# Minibinder mutations at the interface with a Spy/CpxP family chaperone

The target was a Spy/CpxP family protein refolding chaperone from an unclassified Cupriavidus, possibly a single domain of it. Its binding site was a largely helical surface of methionines and other nonpolar residues, with several arginines and an adjoining glycine-rich loop.

Target sequence: MGPDMMGGGMGPGMMGGYGEGHGMGMGAQHWARIPGMNLSDEQRAKINRIADDTRKAHCTTVGAMMDQQARLRDLYGAQKPDEAAIDDTYKTIGKLRSQMYDSTVDAHKRMEAVLTKEQQDVLHRYWR

Starting binder, 63 residues forming two helices joined by a loop: MSEEEKREDEIRRREFEELLRRMRIDFRKALPDASEEEKEEAWEGQAESYRESFEEYMRRRRR

Modelled complex:
Amino acid sequence: MGPDMMGGGMGPGMMGGYGEGHGMGMGAQHWARIPGMNLSDEQRAKINRIADDTRKAHCTTVGAMMDQQARLRDLYGAQKPDEAAIDDTYKTIGKLRSQMYDSTVDAHKRMEAVLTKEQQDVLHRYWR
Amino acid sequence: MSEEEKREDEIRRREFEELLRRMRIDFRKALPDASEEEKEEAWEGQAESYRESFEEYMRRRRR
Repeated sequence: MGPDMMGGGMGPGMMGGYGEGHGMGMGAQHWARIPGMNLSDEQRAKINRIADDTRKAHCTTVGAMMDQQARLRDLYGAQKPDEAAIDDTYKTIGKLRSQMYDSTVDAHKRMEAVLTKEQQDVLHRYWR
Repeated sequence: MSEEEKREDEIRRREFEELLRRMRIDFRKALPDASEEEKEEAWEGQAESYRESFEEYMRRRRR
């Protein structure tokens, strides 16, 4: 993205603050696109709150994964391989990936629980 | 910023892109009933959030 995008009236900081409650992944806008869903304003707010909490947790996990990748790089660069530490680092990365997966599944379940029974039927028919 | 720091940043960006590819696989598995179009659309939004987090991580390391 060139300088024109940086000067387009919405700075990165404003977009970050503006978009915190309305992430595109699992947020209310994503669910509202399903035909027949007809989300209420209250449901949208609840779903967006869940999405925001999930996004923030995932952002923390991204940083932790980057730290582990850096540690792995340092271990492979060492004069002598520390095989136990390398193994532990891979296991930690795997655990962090599992946390991301579990958190996404949990967020989806919590958002589905915001829906009425009728909306859940619409959802399951659509995503089948 | 030194040449060494620039090289380290390039390495970290490459590593992040690798992690992002793996996270995409995990994310799409977590939505098994969604259509491929829905999965990709949802991923695009989530990935943008992850990229913002990575840039914040990079900024903190420069301090």

All structures and binding effects were predicted from computer models, not measured. Each design was compared with the baseline, the best binder up to that point. Mutations always refer to the binder, and the residues they contact belong to the target.

## Contacts along the target helices

When L19K, R22Y, K29V and D33F were introduced together, the predicted verdict was severe impairment. The binder could no longer be placed reliably. Its Leu19 had rested on target Met65 and Gln69, Arg22 on Arg97 and Asp33 on Trp127, while Lys29 had grazed Tyr101. Putting a charged lysine against methionine may have been costly, but no mutation was isolated.

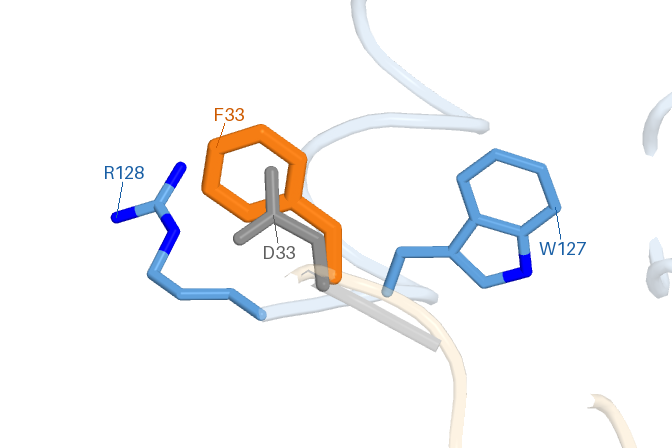
D33F, overlaid on the earlier pose near target Trp127 and Arg128, with the old side chain gray, the new one orange and target residues blue. The close-ups each come from a single predicted structure, whose polar contacts are dashed; the text follows the consensus of the predictions, so the two can differ.

Scoring Y50L suggested essentially unchanged binding. Leucine kept the tyrosine's contacts with target His58 and Val62 but lost Met100, and binder Met23 left Met65 as the pose shifted. A smaller nonpolar side chain apparently sufficed, although tyrosine was retained.

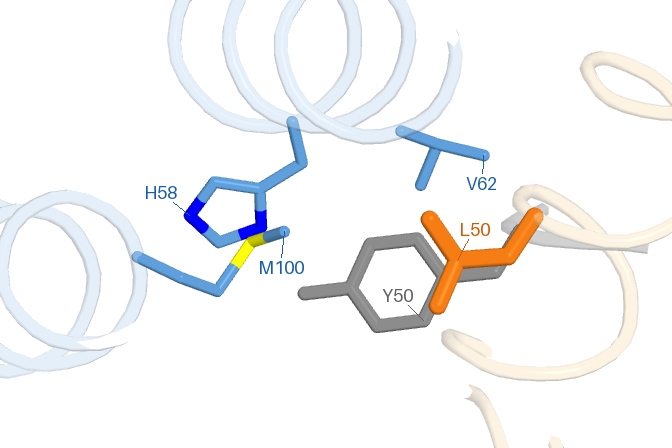
Y50L with target His58, Val62 and Met100.

E15D seemed to leave predicted affinity where it was. Aspartate preserved the salt bridge to target Arg73 and, in a shifted pose, touched Met66 and Gln69. Binder Phe54 and Tyr57 gained contact with Val62, while Ile11 left Arg73 and Tyr57 lost its hydrogen bond to Asp67. These changes may have cancelled out, and the baseline stood.

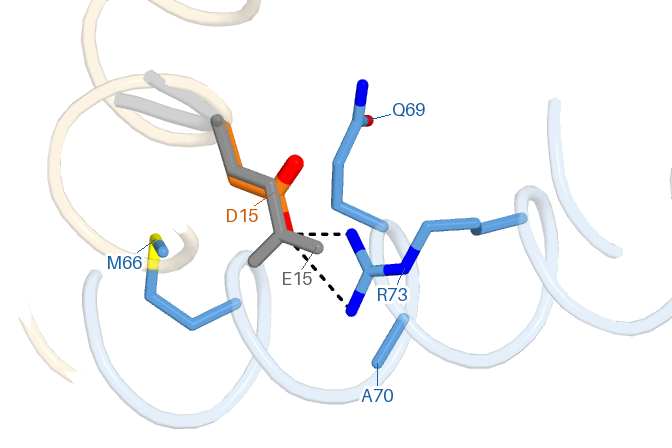
E15D near target Met66, Gln69, Ala70 and Arg73, with the old binder overlaid on the new pose.

According to the prediction, I11F, M23V, A30M and E41A together made the binder worse at holding the target. Phe11 extended its contact from target Arg73 to Gln69 and Ala70, but Val23 lost Met65 and Met100, Met30 kept Tyr101 without Thr104, and Ala41 gave up the salt bridge to Arg33. Binder Glu8 also replaced Glu15 as the partner of Arg73. The lost packing and charge pairing plausibly outweighed the gains.

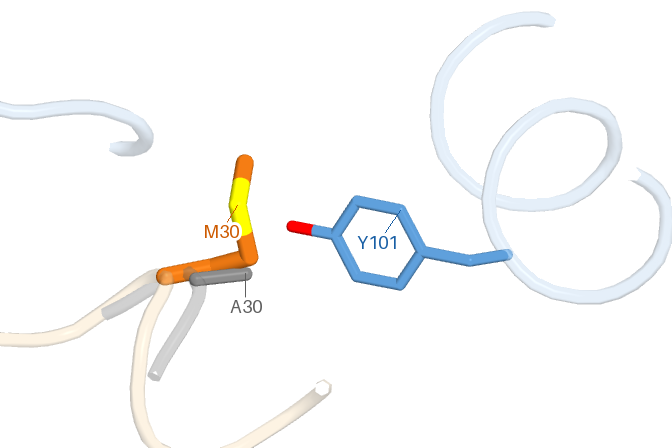
A30M beside target Tyr101, with the old binder overlaid on the new pose.

## Binder helix 2 and the glycine-rich loop

With G45E, the predicted verdict was improvement. The glycine had only brushed target Met24 and Gly25, whereas glutamate lay against Gly25 and formed a salt bridge with Arg33. Glutamate also favors a helix more than glycine does, so both effects may have helped, despite binder Met23 losing contact with Met65. This design became the baseline.

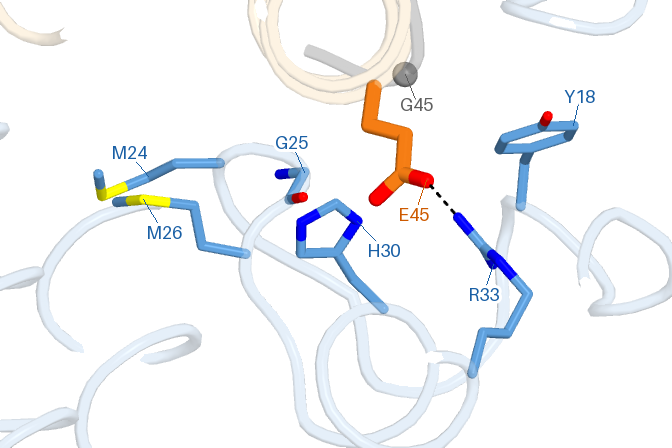
G45E with target Met24, Gly25, His30 and Arg33.

Scoring Q46L suggested poorer binding. In the new baseline the glutamine lay against target Met24, and leucine contacted Met26 instead. Leucine cannot form side-chain hydrogen bonds, which may have been a drawback beside the exposed backbone of a loop.

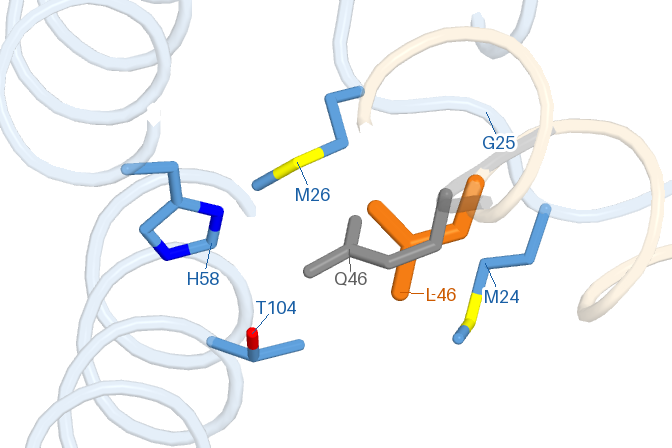
Q46L with target Met24, Gly25 and Met26.

R60Q appeared to leave computed affinity about the same. Neither side chain made lasting contact with the target, consistent with a position outside the interface. Binder Glu48 gained contact with target His22, but the mutation was not kept.

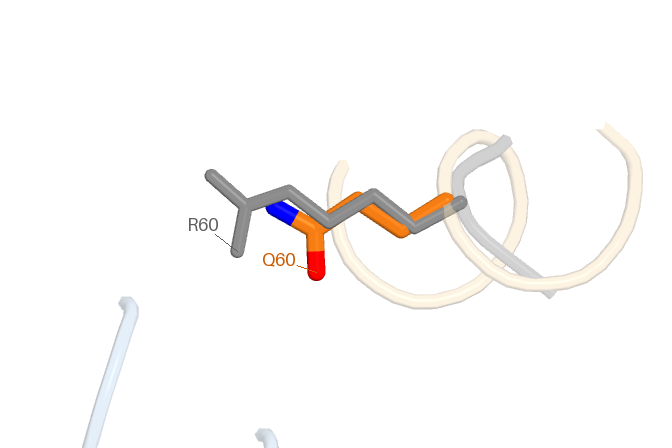
R60Q, with no target residue near enough to be drawn.

## Binder helix 1 and the methionine-rich surface

The prediction was that F27M loosened the binder's hold. Phenylalanine had rested on target Thr104, whereas methionine found no stable partner, and binder Ala34 lost Trp127. A rigid ring probably filled this space better than a flexible chain.

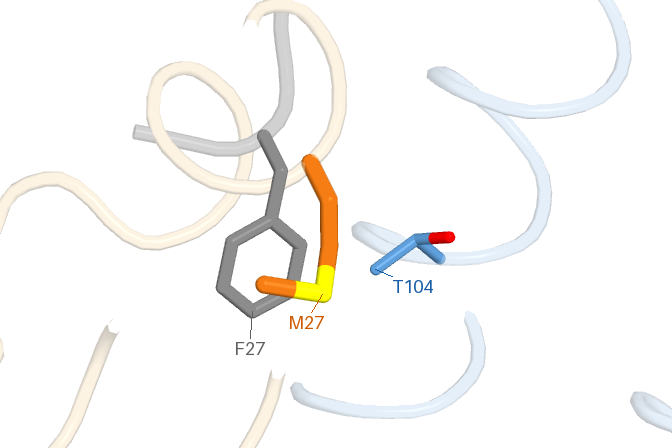
F27M beside target Thr104.

When E15D was introduced on the baseline containing Glu45, the predicted result was impairment. Aspartate retained both the contact with target Gln69 and the salt bridge to Arg73, so local contacts did not explain the decline. Farther away, binder Ala34 lost Trp127 and Gln46 lost Met24, although Met23 regained Met65. The earlier tolerance of this mutation thus did not carry over.

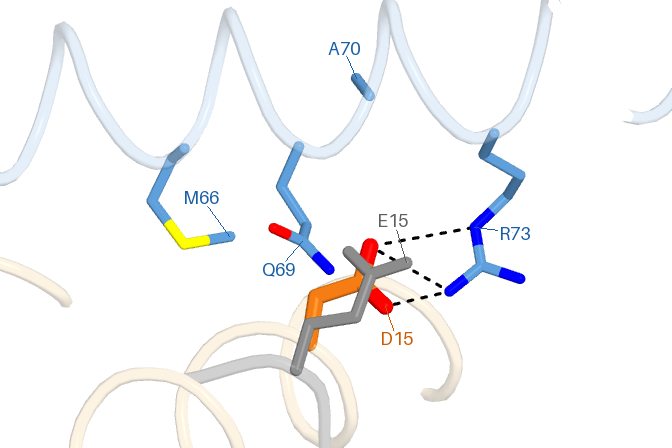
E15D with target Met66, Gln69, Ala70 and Arg73.

Scoring F16V pointed to much poorer binding. Valine still touched target Met66, and binder Phe54 gained Val62, so the contacts alone did not account for so large a drop. Valine probably covered less of the methionine, and its branched side chain is less suited to a helix.

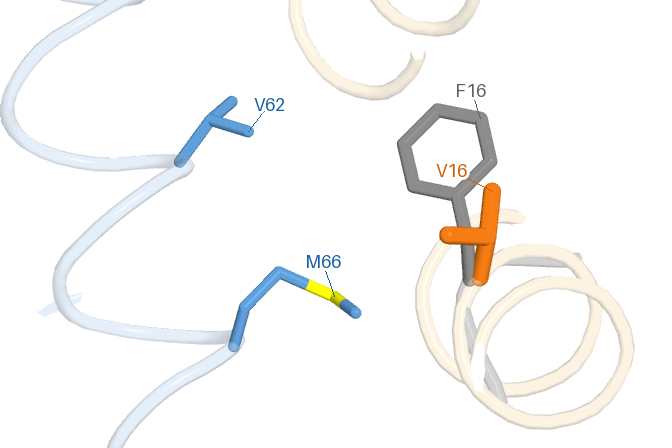
F16V with target Val62 and Met66.

Together, L19F, E37D, E44F and Q46Y appeared to lower predicted affinity. Phe19 added target Arg97 and Met100 to its Met65 contact, and Tyr46 exchanged Met24 for Met26, Thr104 and His108. Positions 37 and 44 had no lasting contacts before or after. The pose shifted, and binder Ala34 lost Trp127, Ser53 lost Val62, and Tyr57 lost its hydrogen bond to Asp67. The larger rings may have gained packing at the expense of the overall fit.

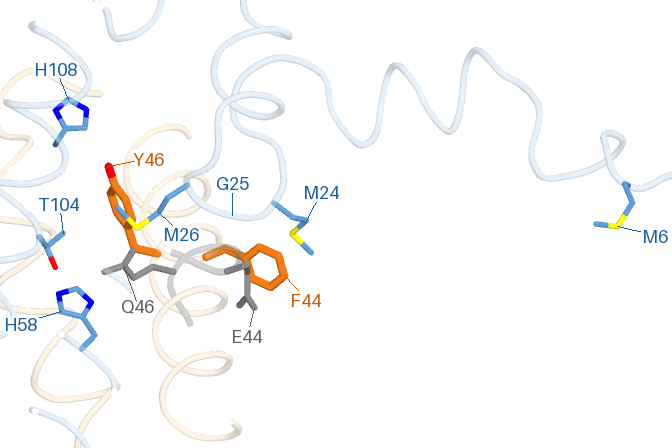
Q46Y and E44F, with target residues including Met24, Met26, Thr104 and His108.

## Contacts near target Arg33 and Arg73

According to the prediction, F16N, A30N, E45I and Y57Q together made the binder far worse at holding the target. No reliable pose emerged. The mutations put polar amides where binder Phe16 and Tyr57 had covered target Met66 and where Ala30 had met Tyr101. They also removed the acid paired with Arg33. Any of these changes could have contributed.

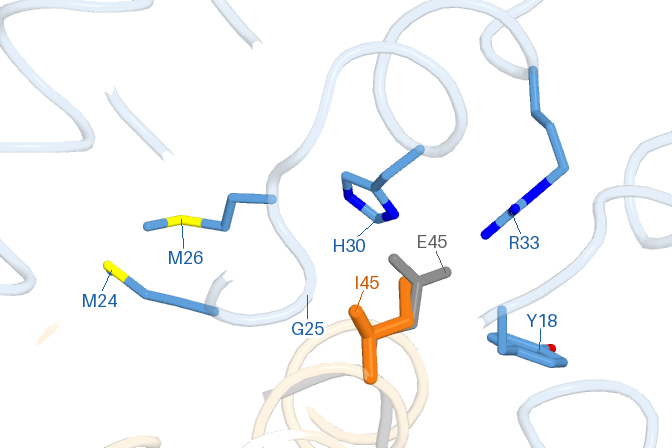
E45I, overlaid on the earlier pose near target Met24, Gly25, His30 and Arg33.

For E45Y alone, the computed verdict was impairment. Tyrosine lost the glutamate's contact with target Gly25 and its salt bridge to Arg33, and only grazed Met6. Binder Met23 also lost Met100. A bulky, neutral ring seemed a poor match for this spot between a loop and an arginine.

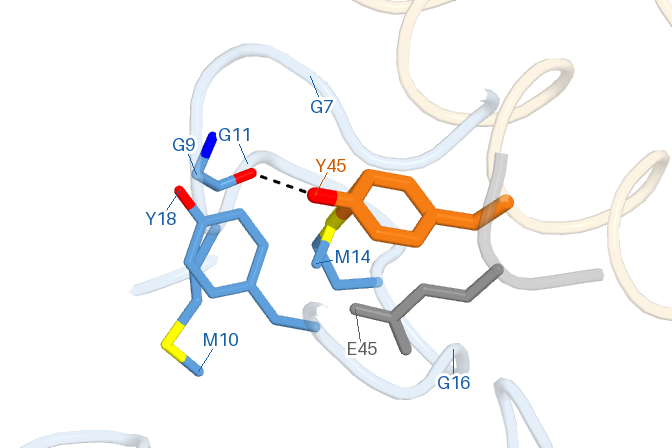
E45Y with target residues including Gly7, Met10, Met14 and Tyr18.

Scoring E15Y suggested far poorer binding, and the model gave no dependable placement. The glutamate had touched target Gln69 and paired with Arg73. Since aspartate had been less damaging here, the loss of negative charge, the added bulk or both were likely responsible.

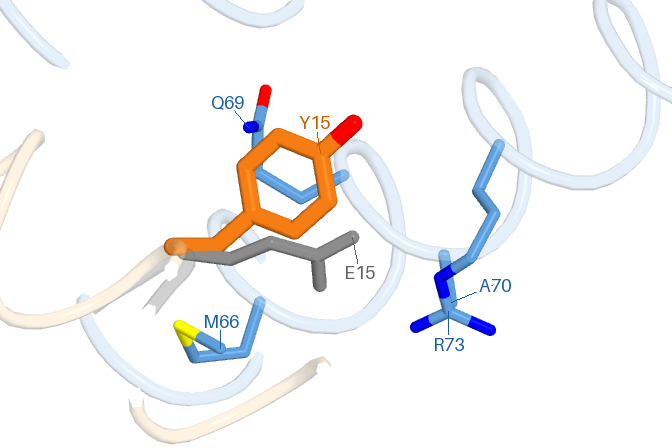
E15Y, overlaid on the earlier pose near target Met66, Gln69, Ala70 and Arg73.

## Packing around target Met66, Arg97 and Thr104

The combination of E10A, R22L, A47S and F54L appeared to raise predicted affinity. Binder Arg22 had sat close to the like charge of target Arg97, whereas leucine packed against that arginine without repulsion. Leu54 kept the phenylalanine's contact with Met66, binder Leu19 gained Gln69, and positions 10 and 47 made no lasting target contact in either form. Relief of repulsion was a plausible cause, though it was not tested separately. All four mutations entered the baseline.

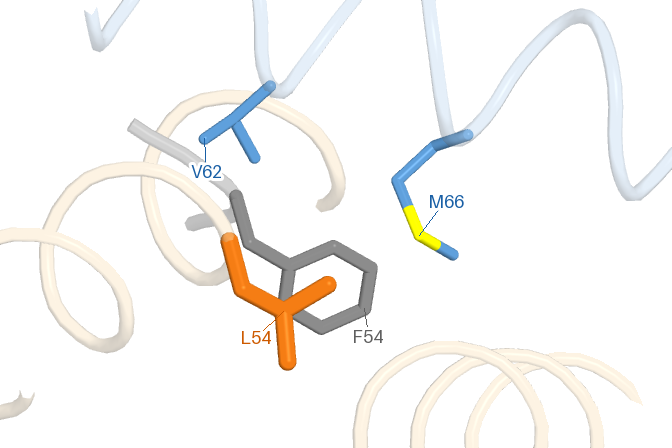
F54L with target Val62 and Met66.

F16W was predicted to make the binder worse at holding the target. Tryptophan touched target Val62 as well as Met66, and binder Glu15 gained packing on Arg73, but the pose shifted. Together with the valine result, this suggested a space best matched by phenylalanine.

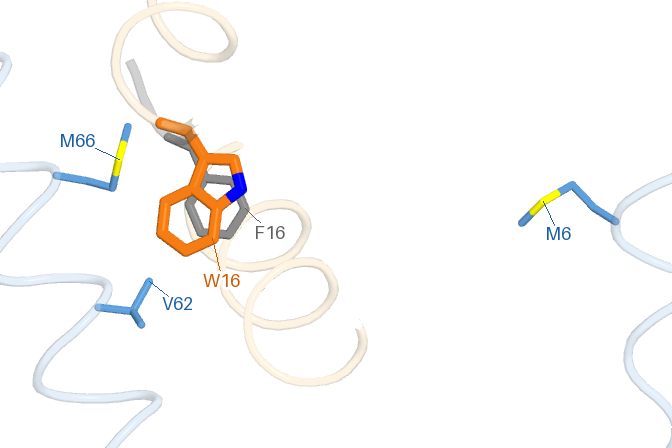
F16W with target Met6, Val62 and Met66.

When F27L was introduced, the modelled outcome was impaired binding. Leucine scarcely reached target Thr104, on which the ring had rested, and the pose moved. As with methionine, nonpolar character alone seemed insufficient here.

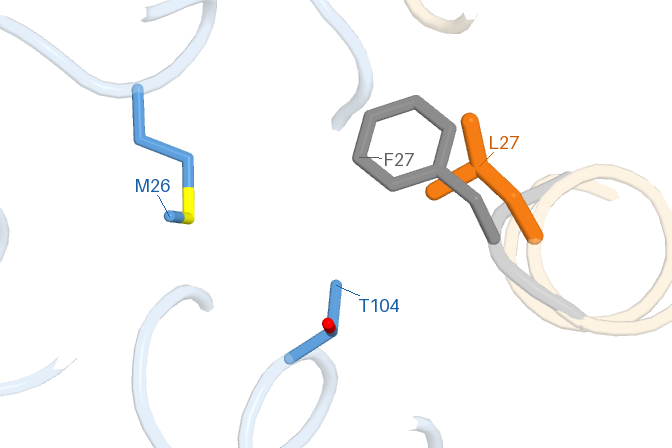
F27L with target Met26 and Thr104.

Scoring R14H, E15Y, A34Y and E56W together indicated much poorer binding. Tyr15 lay against target Arg73 but lost the salt bridge and the Gln69 contact, while binder Glu8 paired with Arg73 instead. Tyr34 kept the alanine's contact with Trp127, position 14 stayed clear of the target, and Trp56 lost a marginal contact with Cys59. E15Y was the likeliest cause, given its effect alone on the preceding baseline.

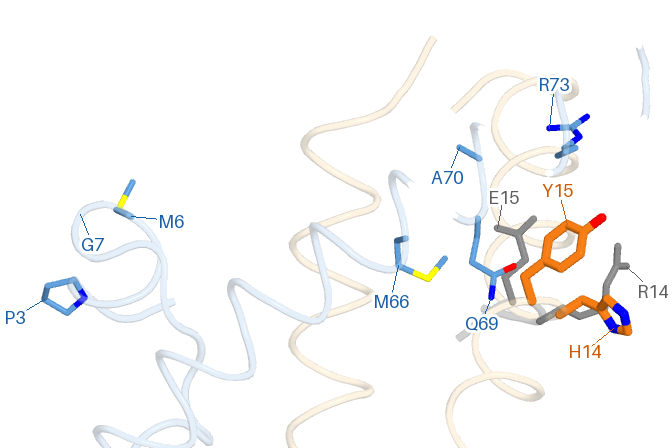
E15Y and R14H, with target residues including Met66, Gln69, Ala70 and Arg73.

R21K, F27L, E45D and L54F together seemed to leave predicted affinity lower. Leu27 again only grazed target Thr104. Asp45 kept Gly25, Phe54 kept Met66, and position 21 remained out of contact. Elsewhere, binder Glu15 lost Gln69, Ala30 lost Thr104, and Tyr50 lost a hydrogen bond to His58. F27L had been unfavorable alone and may have been enough to explain the result.

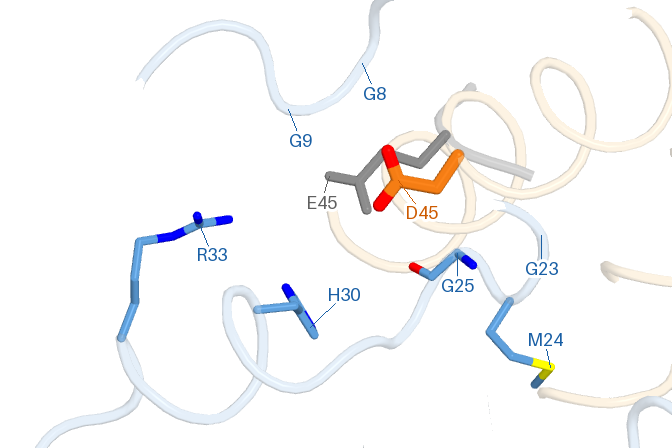
E45D with target Gly23, Met24, Gly25, His30 and Arg33.

## The resulting interface

The best design combined G45E with E10A, R22L, A47S and F54L. Its interface was modelled with confidence, and its predicted binding was far better than that of the starting binder.

Final sequence: MSEEEKREDAIRRREFEELLRLMRIDFRKALPDASEEEKEEAWEEQSESYRESLEEYMRRRRR

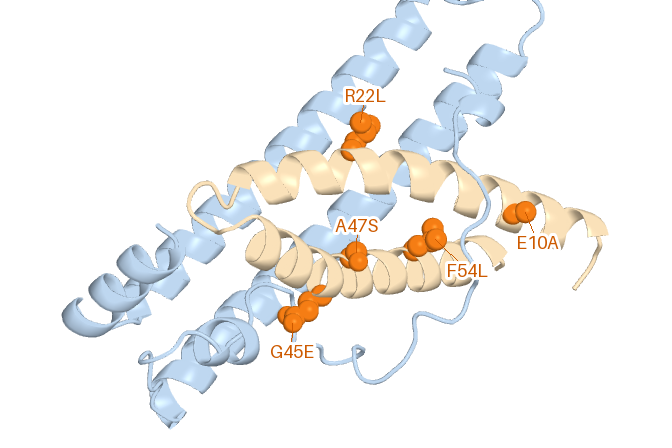
The final complex, with the target pale blue, the binder pale orange and side chains that differ from the start as orange spheres.

The predictions favored a closely fitted nonpolar center. Binder Phe16, Leu54 and Tyr57 covered target Met66, Leu19 and Met23 met Met65, and Phe27 rested on Thr104. Phenylalanine outperformed every replacement tried at positions 16 and 27, whereas position 50, beside target His58, accepted tyrosine or leucine in the starting binder.

Around this center, the favored design answered the target's positive charges with acids, pairing binder Glu15 with Arg73, Asp26 with Arg97 and Glu41 with Arg33. It also had leucine rather than arginine at position 22, next to target Arg97. Beside the glycine-rich loop, the predictions preferred glutamine at 46 and glutamate at 45, although Glu45 retained only its contact with target Gly25 in the final model, without the earlier salt bridge. They argued against tyrosine in place of Glu15 or Glu45, against resizing Phe16 or shrinking Phe27, and against bulky substitutions that added contacts while displacing the binder.